Designing an antibody against a plant BAG domain

The target is the BAG domain of Arabidopsis thaliana BAG family molecular chaperone regulator 8, chloroplastic: VHRSISFRQLKELAMIKASFLSLKSSVSGKLIFPFKVVSRKATDLLLQLDSIQGRIDPMIRSSKRSLSRDLVRFVQYVDDCV

The starting binder is an antibody Fv: VH: QVQLQESGPGLVKPSETLSLTCTVSGFLTNNDALHWVRQAPGKGLEWLGVIFGTGETIYNTPFTSRLTISVDTSKNQFSLKLSSVTAADTAVYYCARKRIGRPEHWGQGTLVTVSS VL: EIVLTQSPDFQSVTPKEKVTITCRASQSIYTFLHWYQQKPDQSPKLLIKHTNQLLSGIPSRFSGSGSGTDFTLTINSLEAEDAATYYCQQVRDEVRTFGQGTKLEIK

This is the structural model for those sequences.
Amino acid sequence: VHRSISFRQLKELAMIKASFLSLKSSVSGKLIFPFKVVSRKATDLLLQLDSIQGRIDPMIRSSKRSLSRDLVRFVQYVDDCV
Amino acid sequence: QVQLQESGPGLVKPSETLSLTCTVSGFLTNNDALHWVRQAPGKGLEWLGVIFGTGETIYNTPFTSRLTISVDTSKNQFSLKLSSVTAADTAVYYCARKRIGRPEHWGQGTLVTVSS
Amino acid sequence: EIVLTQSPDFQSVTPKEKVTITCRASQSIYTFLHWYQQKPDQSPKLLIKHTNQLLSGIPSRFSGSGSGTDFTLTINSLEAEDAATYYCQQVRDEVRTFGQGTKLEIK
């Protein structure tokens, strides 16, 4: 039961990270991009990440914190373009 | 130094369309995010919307049916049209330009009064 | 819709005192909050972006803190020129919203 929950959470983190890296790559080195789409997706990823309750496994907690930090910085970067 | 100047009629009749232009000294570029914000007399700030260099617009929810923001880069201007105005639309209207890595710049504001 | 509620609406303050203004969001906005200053008959001026990032040219007596739903603007030693109305703005949503404002006056 515990292992099943941790695997699901790790899979969700991996999917969120992959989506984030793809999104980040799509705007890399550009000051002009589809702001509404990028901003909406970035915020949605942050909300999805926030919904993951990594309360027991230190790896999940650490990974969530690291990804959250990177996503917040990316959203700040997108907002700085506005 | 970048400067922004709002212009338009100071008086608009109810049910008509409020139309404002913001002229930017220097070049408007595709990198710019061009905002409109208003402030009713004695009240707080209200964000109306933005247009980006891509032509993309975002409008504040109460205004989605009445508001149009547009840009003309050949004239270094961007514009606001607000249809079907009422007395509640009386405000000082500000335009603002935001660009990454640069200070944001605001116009001085222009008062528009909606009155018969 | 994200609603920002500031406290207090009005504060009369003696020069050199520490001033604290709060902004509470109706839902988490993480750190995506800006602070603006507006002096009488002037357009707004951005002071702090993203909770605690002080803009170039803004005096170091201004600082910001908070995260989630509770945010604070602090003026550590008030100067006369700081008499103004202060607004928080959330930038989590593509549709921006402002708090109702806090007016500071000098005694």

Numbering is sequential along each chain, and residues without a chain label belong to the target. In the starting complex, the light chain lies across a helical surface where hydrophobic L46, V72 and V75 adjoin polar Q76 and acidic D79 and D80. The heavy chain covers the stretch from L31 to K36 and the terminal V82. All structures and binding effects here are computed predictions, not experimental findings. Each variant is built on the template, the best design so far.

1. Is it true that heavy-chain T54I and R99Y with light-chain V91H would leave binding unaffected? No, predicted binding drops, and the template stays. The histidine keeps valine's contact with D79 and adds a hydrogen bond, while both heavy-chain positions lose their faint contacts. Heavy-chain packing on L31, I32 and F35 also recedes, which may outweigh the new bond.

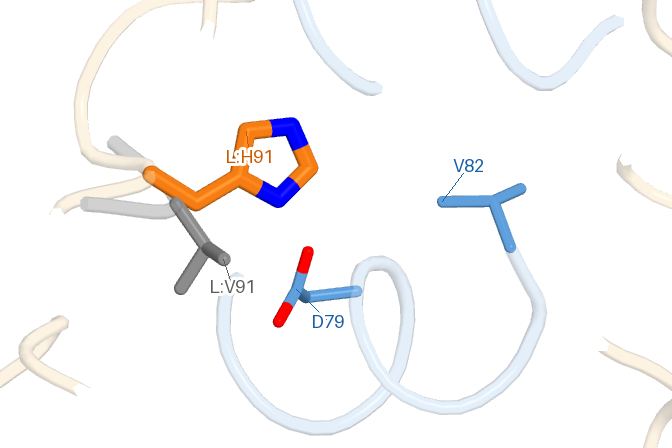
Light-chain V91H beside D79 and V82, with the old side chain gray, the new one orange and target residues blue. Each close-up shows one of several predicted models, with close polar atoms joined by dashes; the text counts only contacts that most of the models share.

2. Do heavy-chain E56S and light-chain E94A raise binding? They do, slightly, in the prediction, and this variant becomes the template. The serine gives up glutamate's packing and backbone hydrogen bonds around F35 and K36. The alanine trades a salt bridge with R40 for contact with K36. Compensation may come from heavy-chain H35 and T54, which now engage V82 and I32, respectively.

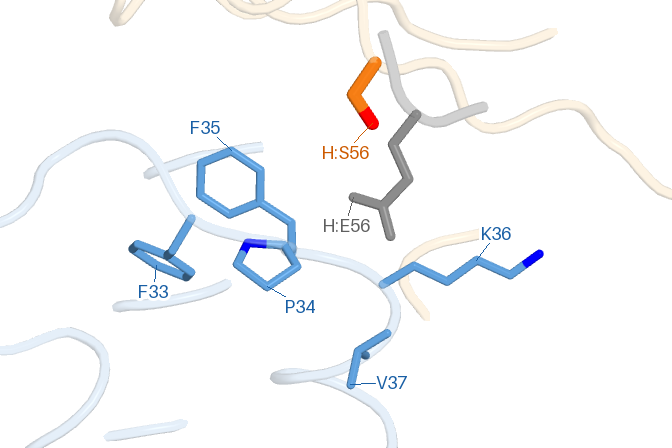
Heavy-chain E56S beside the target stretch from F33 to V37.

3. Judge the variant with light-chain H50N, V91N and R96F: does binding drop? Yes, predicted binding falls sharply, and the variant is discarded. All three original residues touch D79, the histidine with a hydrogen bond and the arginine with a salt bridge. The new complex cannot be modelled reliably, but stripping partners from this carboxylate is a plausible cause.

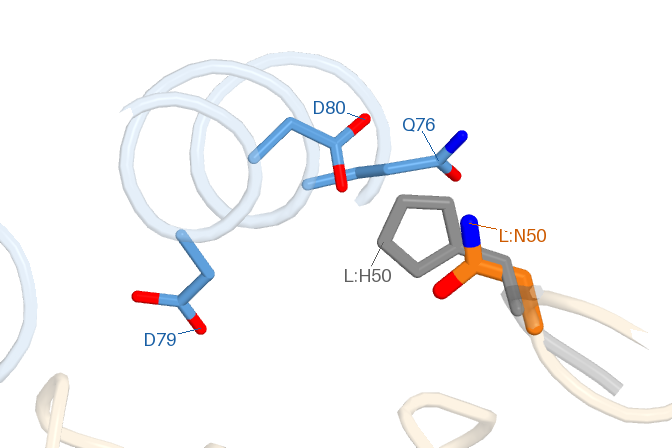
Light-chain H50N with Q76, D79 and D80.

4. How would you describe the impact of light-chain Y30K and H50S? Strongly negative, by prediction, so the template stands. The tyrosine lies against L46 and hydrogen-bonds to D50, while the histidine bonds to D79. Lysine is a poor match for a hydrophobic surface and serine may be too short, though the variant's placement is too uncertain to confirm either idea.

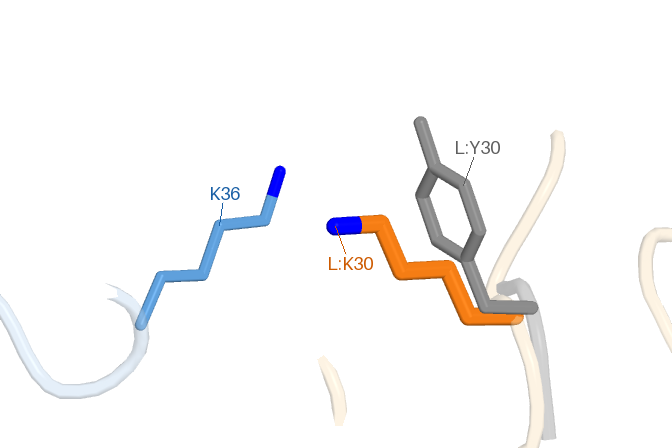
Light-chain Y30K near K36, with the old binder laid onto the new pose.

5. Can you order light-chain D93N without worrying about losing binding? Yes, predicted binding improves slightly, and the mutation joins the template. The aspartate only grazes S39, and asparagine likewise brushes S39 and T43. These contacts explain little, but removing a negative charge from the loop that faces D79 may help.

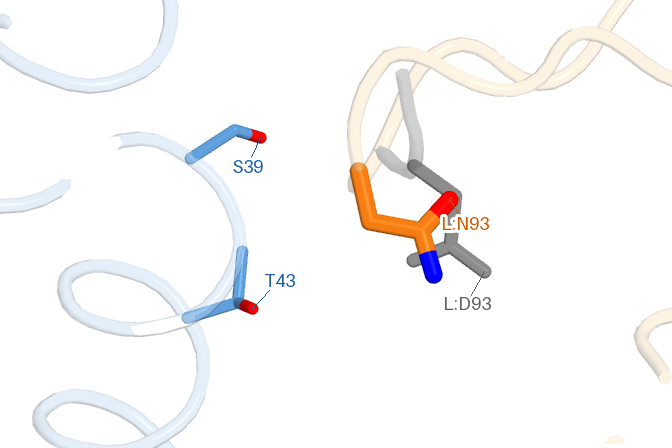
Light-chain D93N beside S39 and T43.

6. Is it true that light-chain H34D and K49T would leave binding unchanged? No, a large loss is predicted, and neither is kept. The histidine hydrogen-bonds to D79, and the lysine, a framework residue, forms a salt bridge with D80. No dependable pose emerges for the variant. Adding an acid and removing a base probably makes this surface repel the aspartates.

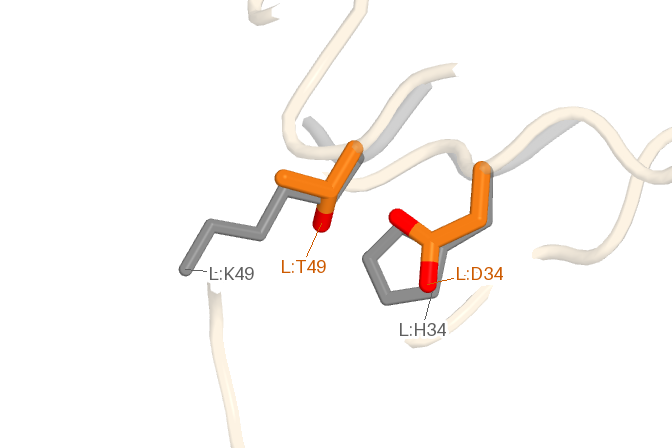
Light-chain H34D and K49T, with the old binder laid onto the new pose and no target residue near enough to draw.

7. Does light-chain V91L raise binding? It doesn't; it greatly lowers predicted binding, so valine stays. Valine rests against D79, whereas the longer leucine hardly meets it, and heavy-chain contacts with I32, K36 and V82 are lost. Leucine's shape may fit poorly here and shift the whole antibody.

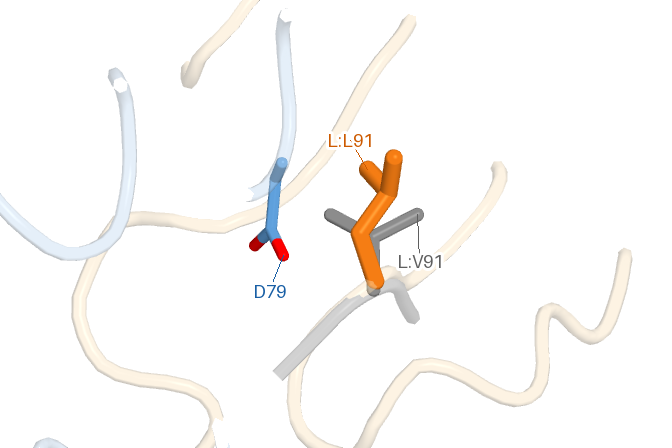
Light-chain V91L next to D79.

8. Judge heavy-chain A33L with I58W: does binding drop? No, it holds about steady in the prediction, and the template is unchanged. The leucine reaches C81 as well as V82, and the tryptophan extends from K36 to F35 and V82. Other heavy-chain residues lose their hold on I32 and V82, so the added bulk seems only to redistribute packing.

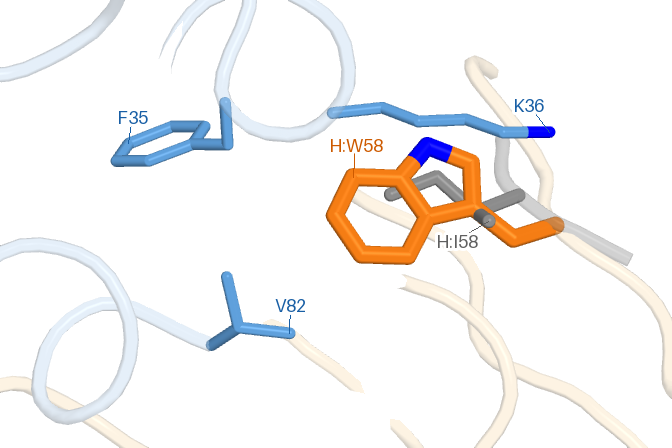
Heavy-chain I58W with F35, K36 and V82.

9. What impact would you expect from heavy-chain A33R with light-chain Y30V and F32L? A positive one is predicted, and all three enter the template. The arginine keeps alanine's contact with V82 and adds hydrogen bonds to the backbone of L31 and C81, a job suited to its long, donor-rich side chain. The valine retains L46 but releases D50, and the leucine retains V75 and Q76 but releases L46 and V72. The arginine is an appealing explanation, although this variant cannot apportion the gain.

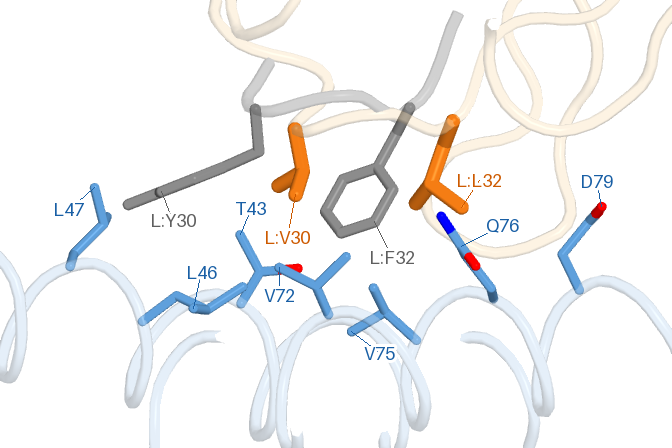
Light-chain F32L and Y30V with T43, L46, L47, V72, V75, Q76 and D79.

10. Can you order heavy-chain N30V with light-chain T31W and Q53L without risking binding? No, predicted binding drops steeply, and the template stays. The valine gains packing on L31, and the tryptophan spreads over L46, V72, V75 and Q76. Yet both light-chain mutations remove hydrogen bonds to Q76, and heavy-chain F52 and K98 leave V82. The extra hydrophobic contact apparently cannot repay these losses.

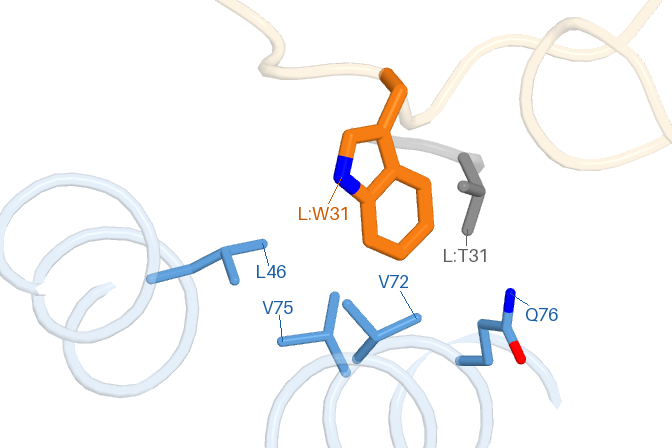
Light-chain T31W with L46, V72, V75 and Q76.

11. Is it true that heavy-chain N30Q and N31E with light-chain L32M would leave binding unaffected? Yes, predicted binding is essentially the same, and they are not adopted. The glutamine remains peripheral, the glutamate settles against L31, and the methionine adds D79 to leucine's contacts. Light-chain N93 loses its hydrogen bonds to S39, perhaps cancelling these small gains.

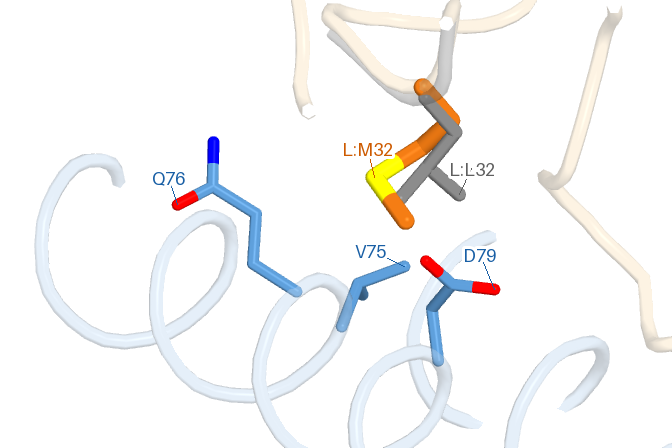
Light-chain L32M with V75, Q76 and D79.

12. Does heavy-chain F52V with light-chain H50L and A94V raise binding? It doesn't; computed binding is far weaker, and the variant is dropped. Light-chain V94 touches more of the target than alanine does, but heavy-chain V52 no longer reaches V82. The leucine also cannot supply histidine's hydrogen bond to D79. Either loss could contribute.

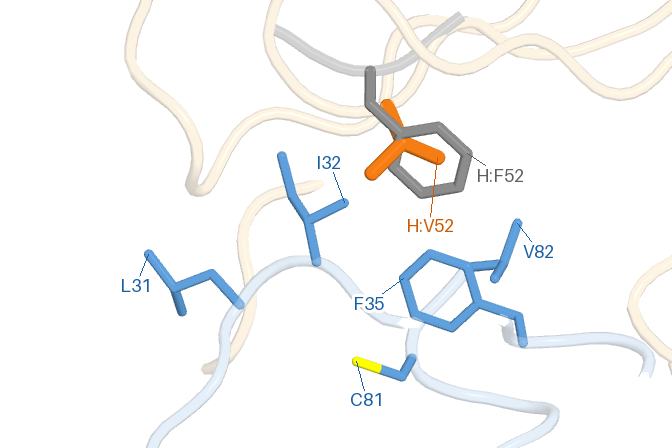
Heavy-chain F52V among L31, I32, F35, C81 and V82.

13. Judge heavy-chain R33Y: does binding drop? Yes, the predicted drop is large, so arginine stays. The tyrosine variant has no trustworthy bound structure, but as a lone mutation it shows that this position matters. A rigid ring with one hydroxyl probably cannot reproduce arginine's bridge between the L31 and C81 backbones.

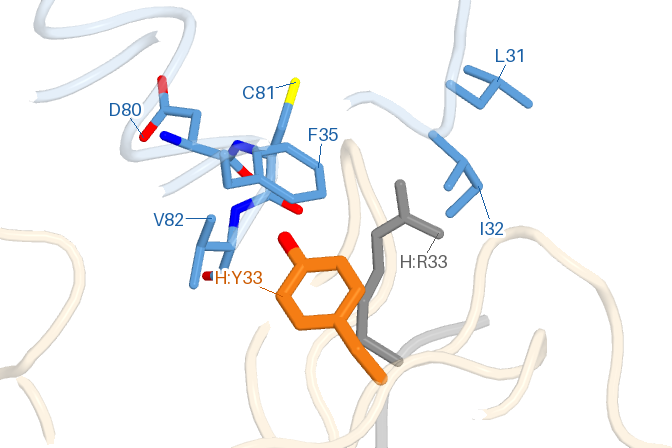
Heavy-chain R33Y among L31, I32, F35, D80, C81 and V82.

14. How would you describe the impact of light-chain L32F and N93G? Negative, according to the prediction, and neither is kept. The restored phenylalanine regains L46. Glycine preserves a backbone hydrogen bond to S39 but loses asparagine's side-chain bonds to S39 and the R40 backbone. That loss, or a more flexible loop, may be responsible, though the two mutations are not separated.

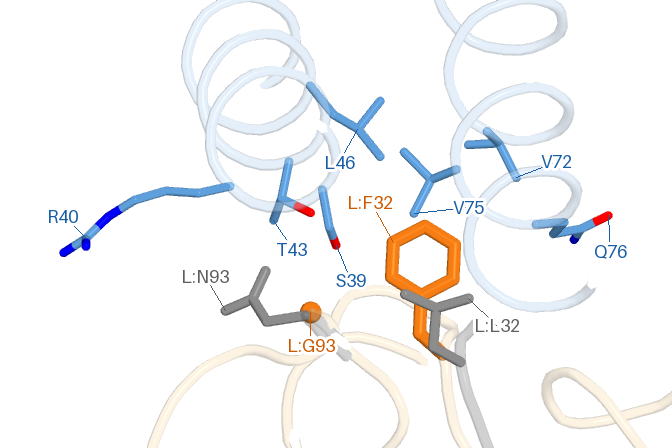
Light-chain L32F and N93G with S39, R40, T43, L46, V72, V75 and Q76.

15. Can you order heavy-chain N31D with light-chain V91R without worrying about binding? Yes, binding is expected to hold steady, though the template is not replaced. The aspartate makes firmer contact with L31, and the arginine keeps valine's packing on D79 while adding a salt bridge. Charge pairing may offset the cost of a larger side chain, something leucine cannot do.

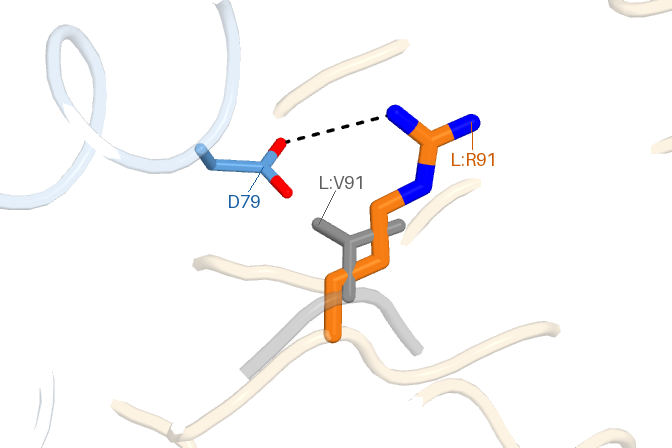
Light-chain V91R next to D79.

16. Is it true that heavy-chain V50I with light-chain H50T and V91A would leave binding unchanged? No, modelled binding falls, and the template stands. The isoleucine fits more closely against V82, but threonine loses histidine's bond to D79, and alanine scarcely reaches that residue. Once again, a poorly supported D79 is a likely cause.

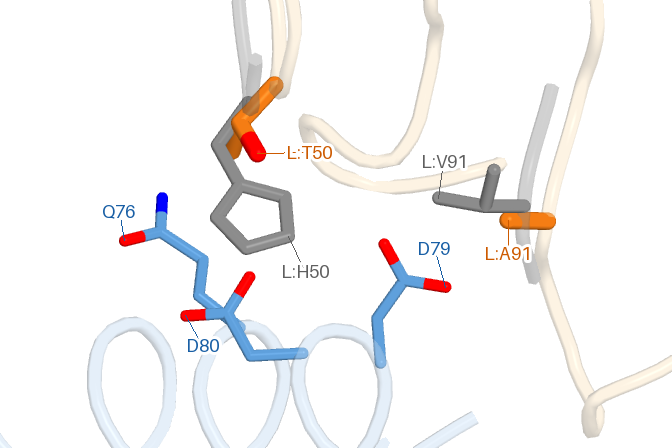
Light-chain H50T and V91A with Q76, D79 and D80.

17. Does light-chain H50Y raise binding? It doesn't; predicted binding slips slightly, so histidine stays. Tyrosine preserves the hydrogen bond to D79 and adds others to D80 and the Q76 backbone, but light-chain H34 loses its own bond to D79. The larger ring seems to gain contacts at a neighbor's expense.

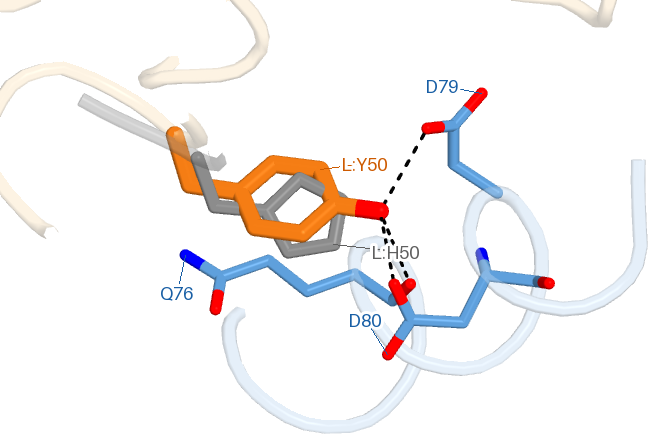
Light-chain H50Y with Q76, D79 and D80.

18. Judge light-chain T31Y: does binding drop? No, predicted binding is about level, and the template is retained. Threonine's hydrogen bond to Q76 gives way to tyrosine packing on V72. Light-chain N93 loses its bonds to S39 and R40 while light-chain R92 picks up S39, apparently an even exchange overall.

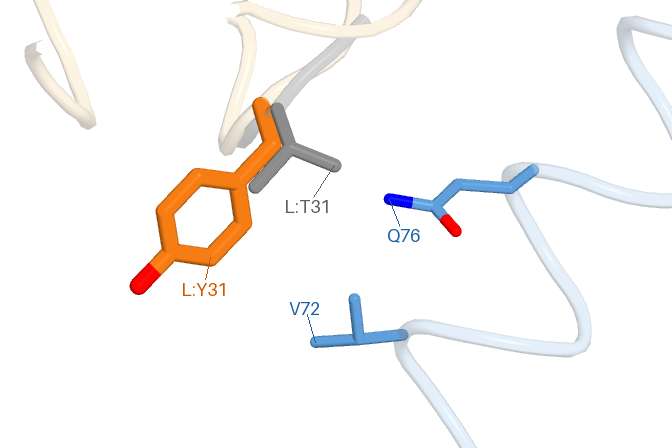
Light-chain T31Y with V72 and Q76.

19. What impact would you expect from light-chain N93M and R96N? A negative one is predicted, and the variant is set aside. Methionine lies against K36 and R40 and keeps the backbone bond to S39, but lacks asparagine's side-chain bonds. Replacing the arginine removes a salt bridge with D79 and packing on V82. Both changes sacrifice polar contacts, and either may explain the decline.

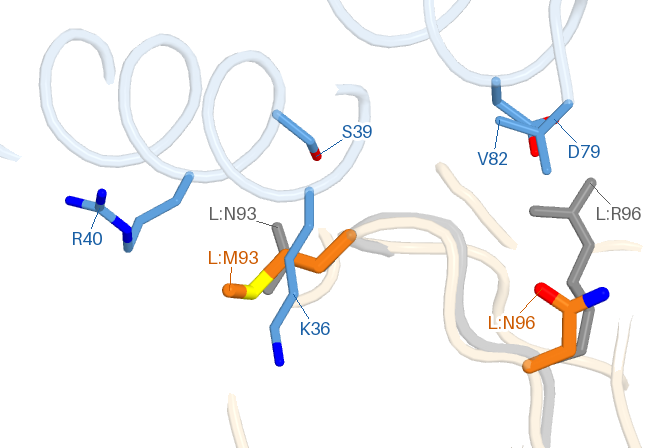
Light-chain N93M and R96N with K36, S39, R40, D79 and V82.

The best design overall is variant 9, predicted to bind far better than the start. It carries heavy-chain A33R and E56S with light-chain Y30V, F32L, D93N and E94A: VH: QVQLQESGPGLVKPSETLSLTCTVSGFLTNNDRLHWVRQAPGKGLEWLGVIFGTGSTIYNTPFTSRLTISVDTSKNQFSLKLSSVTAADTAVYYCARKRIGRPEHWGQGTLVTVSS VL: EIVLTQSPDFQSVTPKEKVTITCRASQSIVTLLHWYQQKPDQSPKLLIKHTNQLLSGIPSRFSGSGSGTDFTLTINSLEAEDAATYYCQQVRNAVRTFGQGTKLEIK

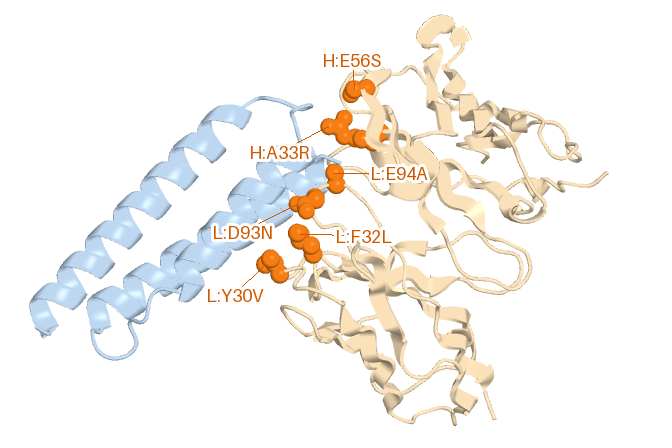
The final complex, with the target pale blue, the binder pale orange and side chains that differ from the start as orange spheres.

The predictions favor a binder that surrounds D79 and D80 with hydrogen-bond donors and positive charge, here light-chain H34, K49, H50 and R96. Beside them, light-chain position 91 suits a compact valine, though arginine appears tolerable. Around V82, they favor heavy-chain R33 bridging the target backbone, with aromatic heavy-chain F52 covering I32, F35 and V82. Modest aliphatic side chains suffice at light-chain positions 30 and 32, facing L46 and V75. Neutral polar residues complete the site, with light-chain N93 bonding to S39 and R40, and light-chain T31 and Q53 to Q76.

The predictions disfavor placing an acid near D79 or removing its partners, although that evidence comes mostly from combined mutations. Single mutations argue directly against leucine at light-chain position 91 and tyrosine at heavy-chain position 33. Extra bulk brings no predicted benefit when it displaces contacts the antibody already makes.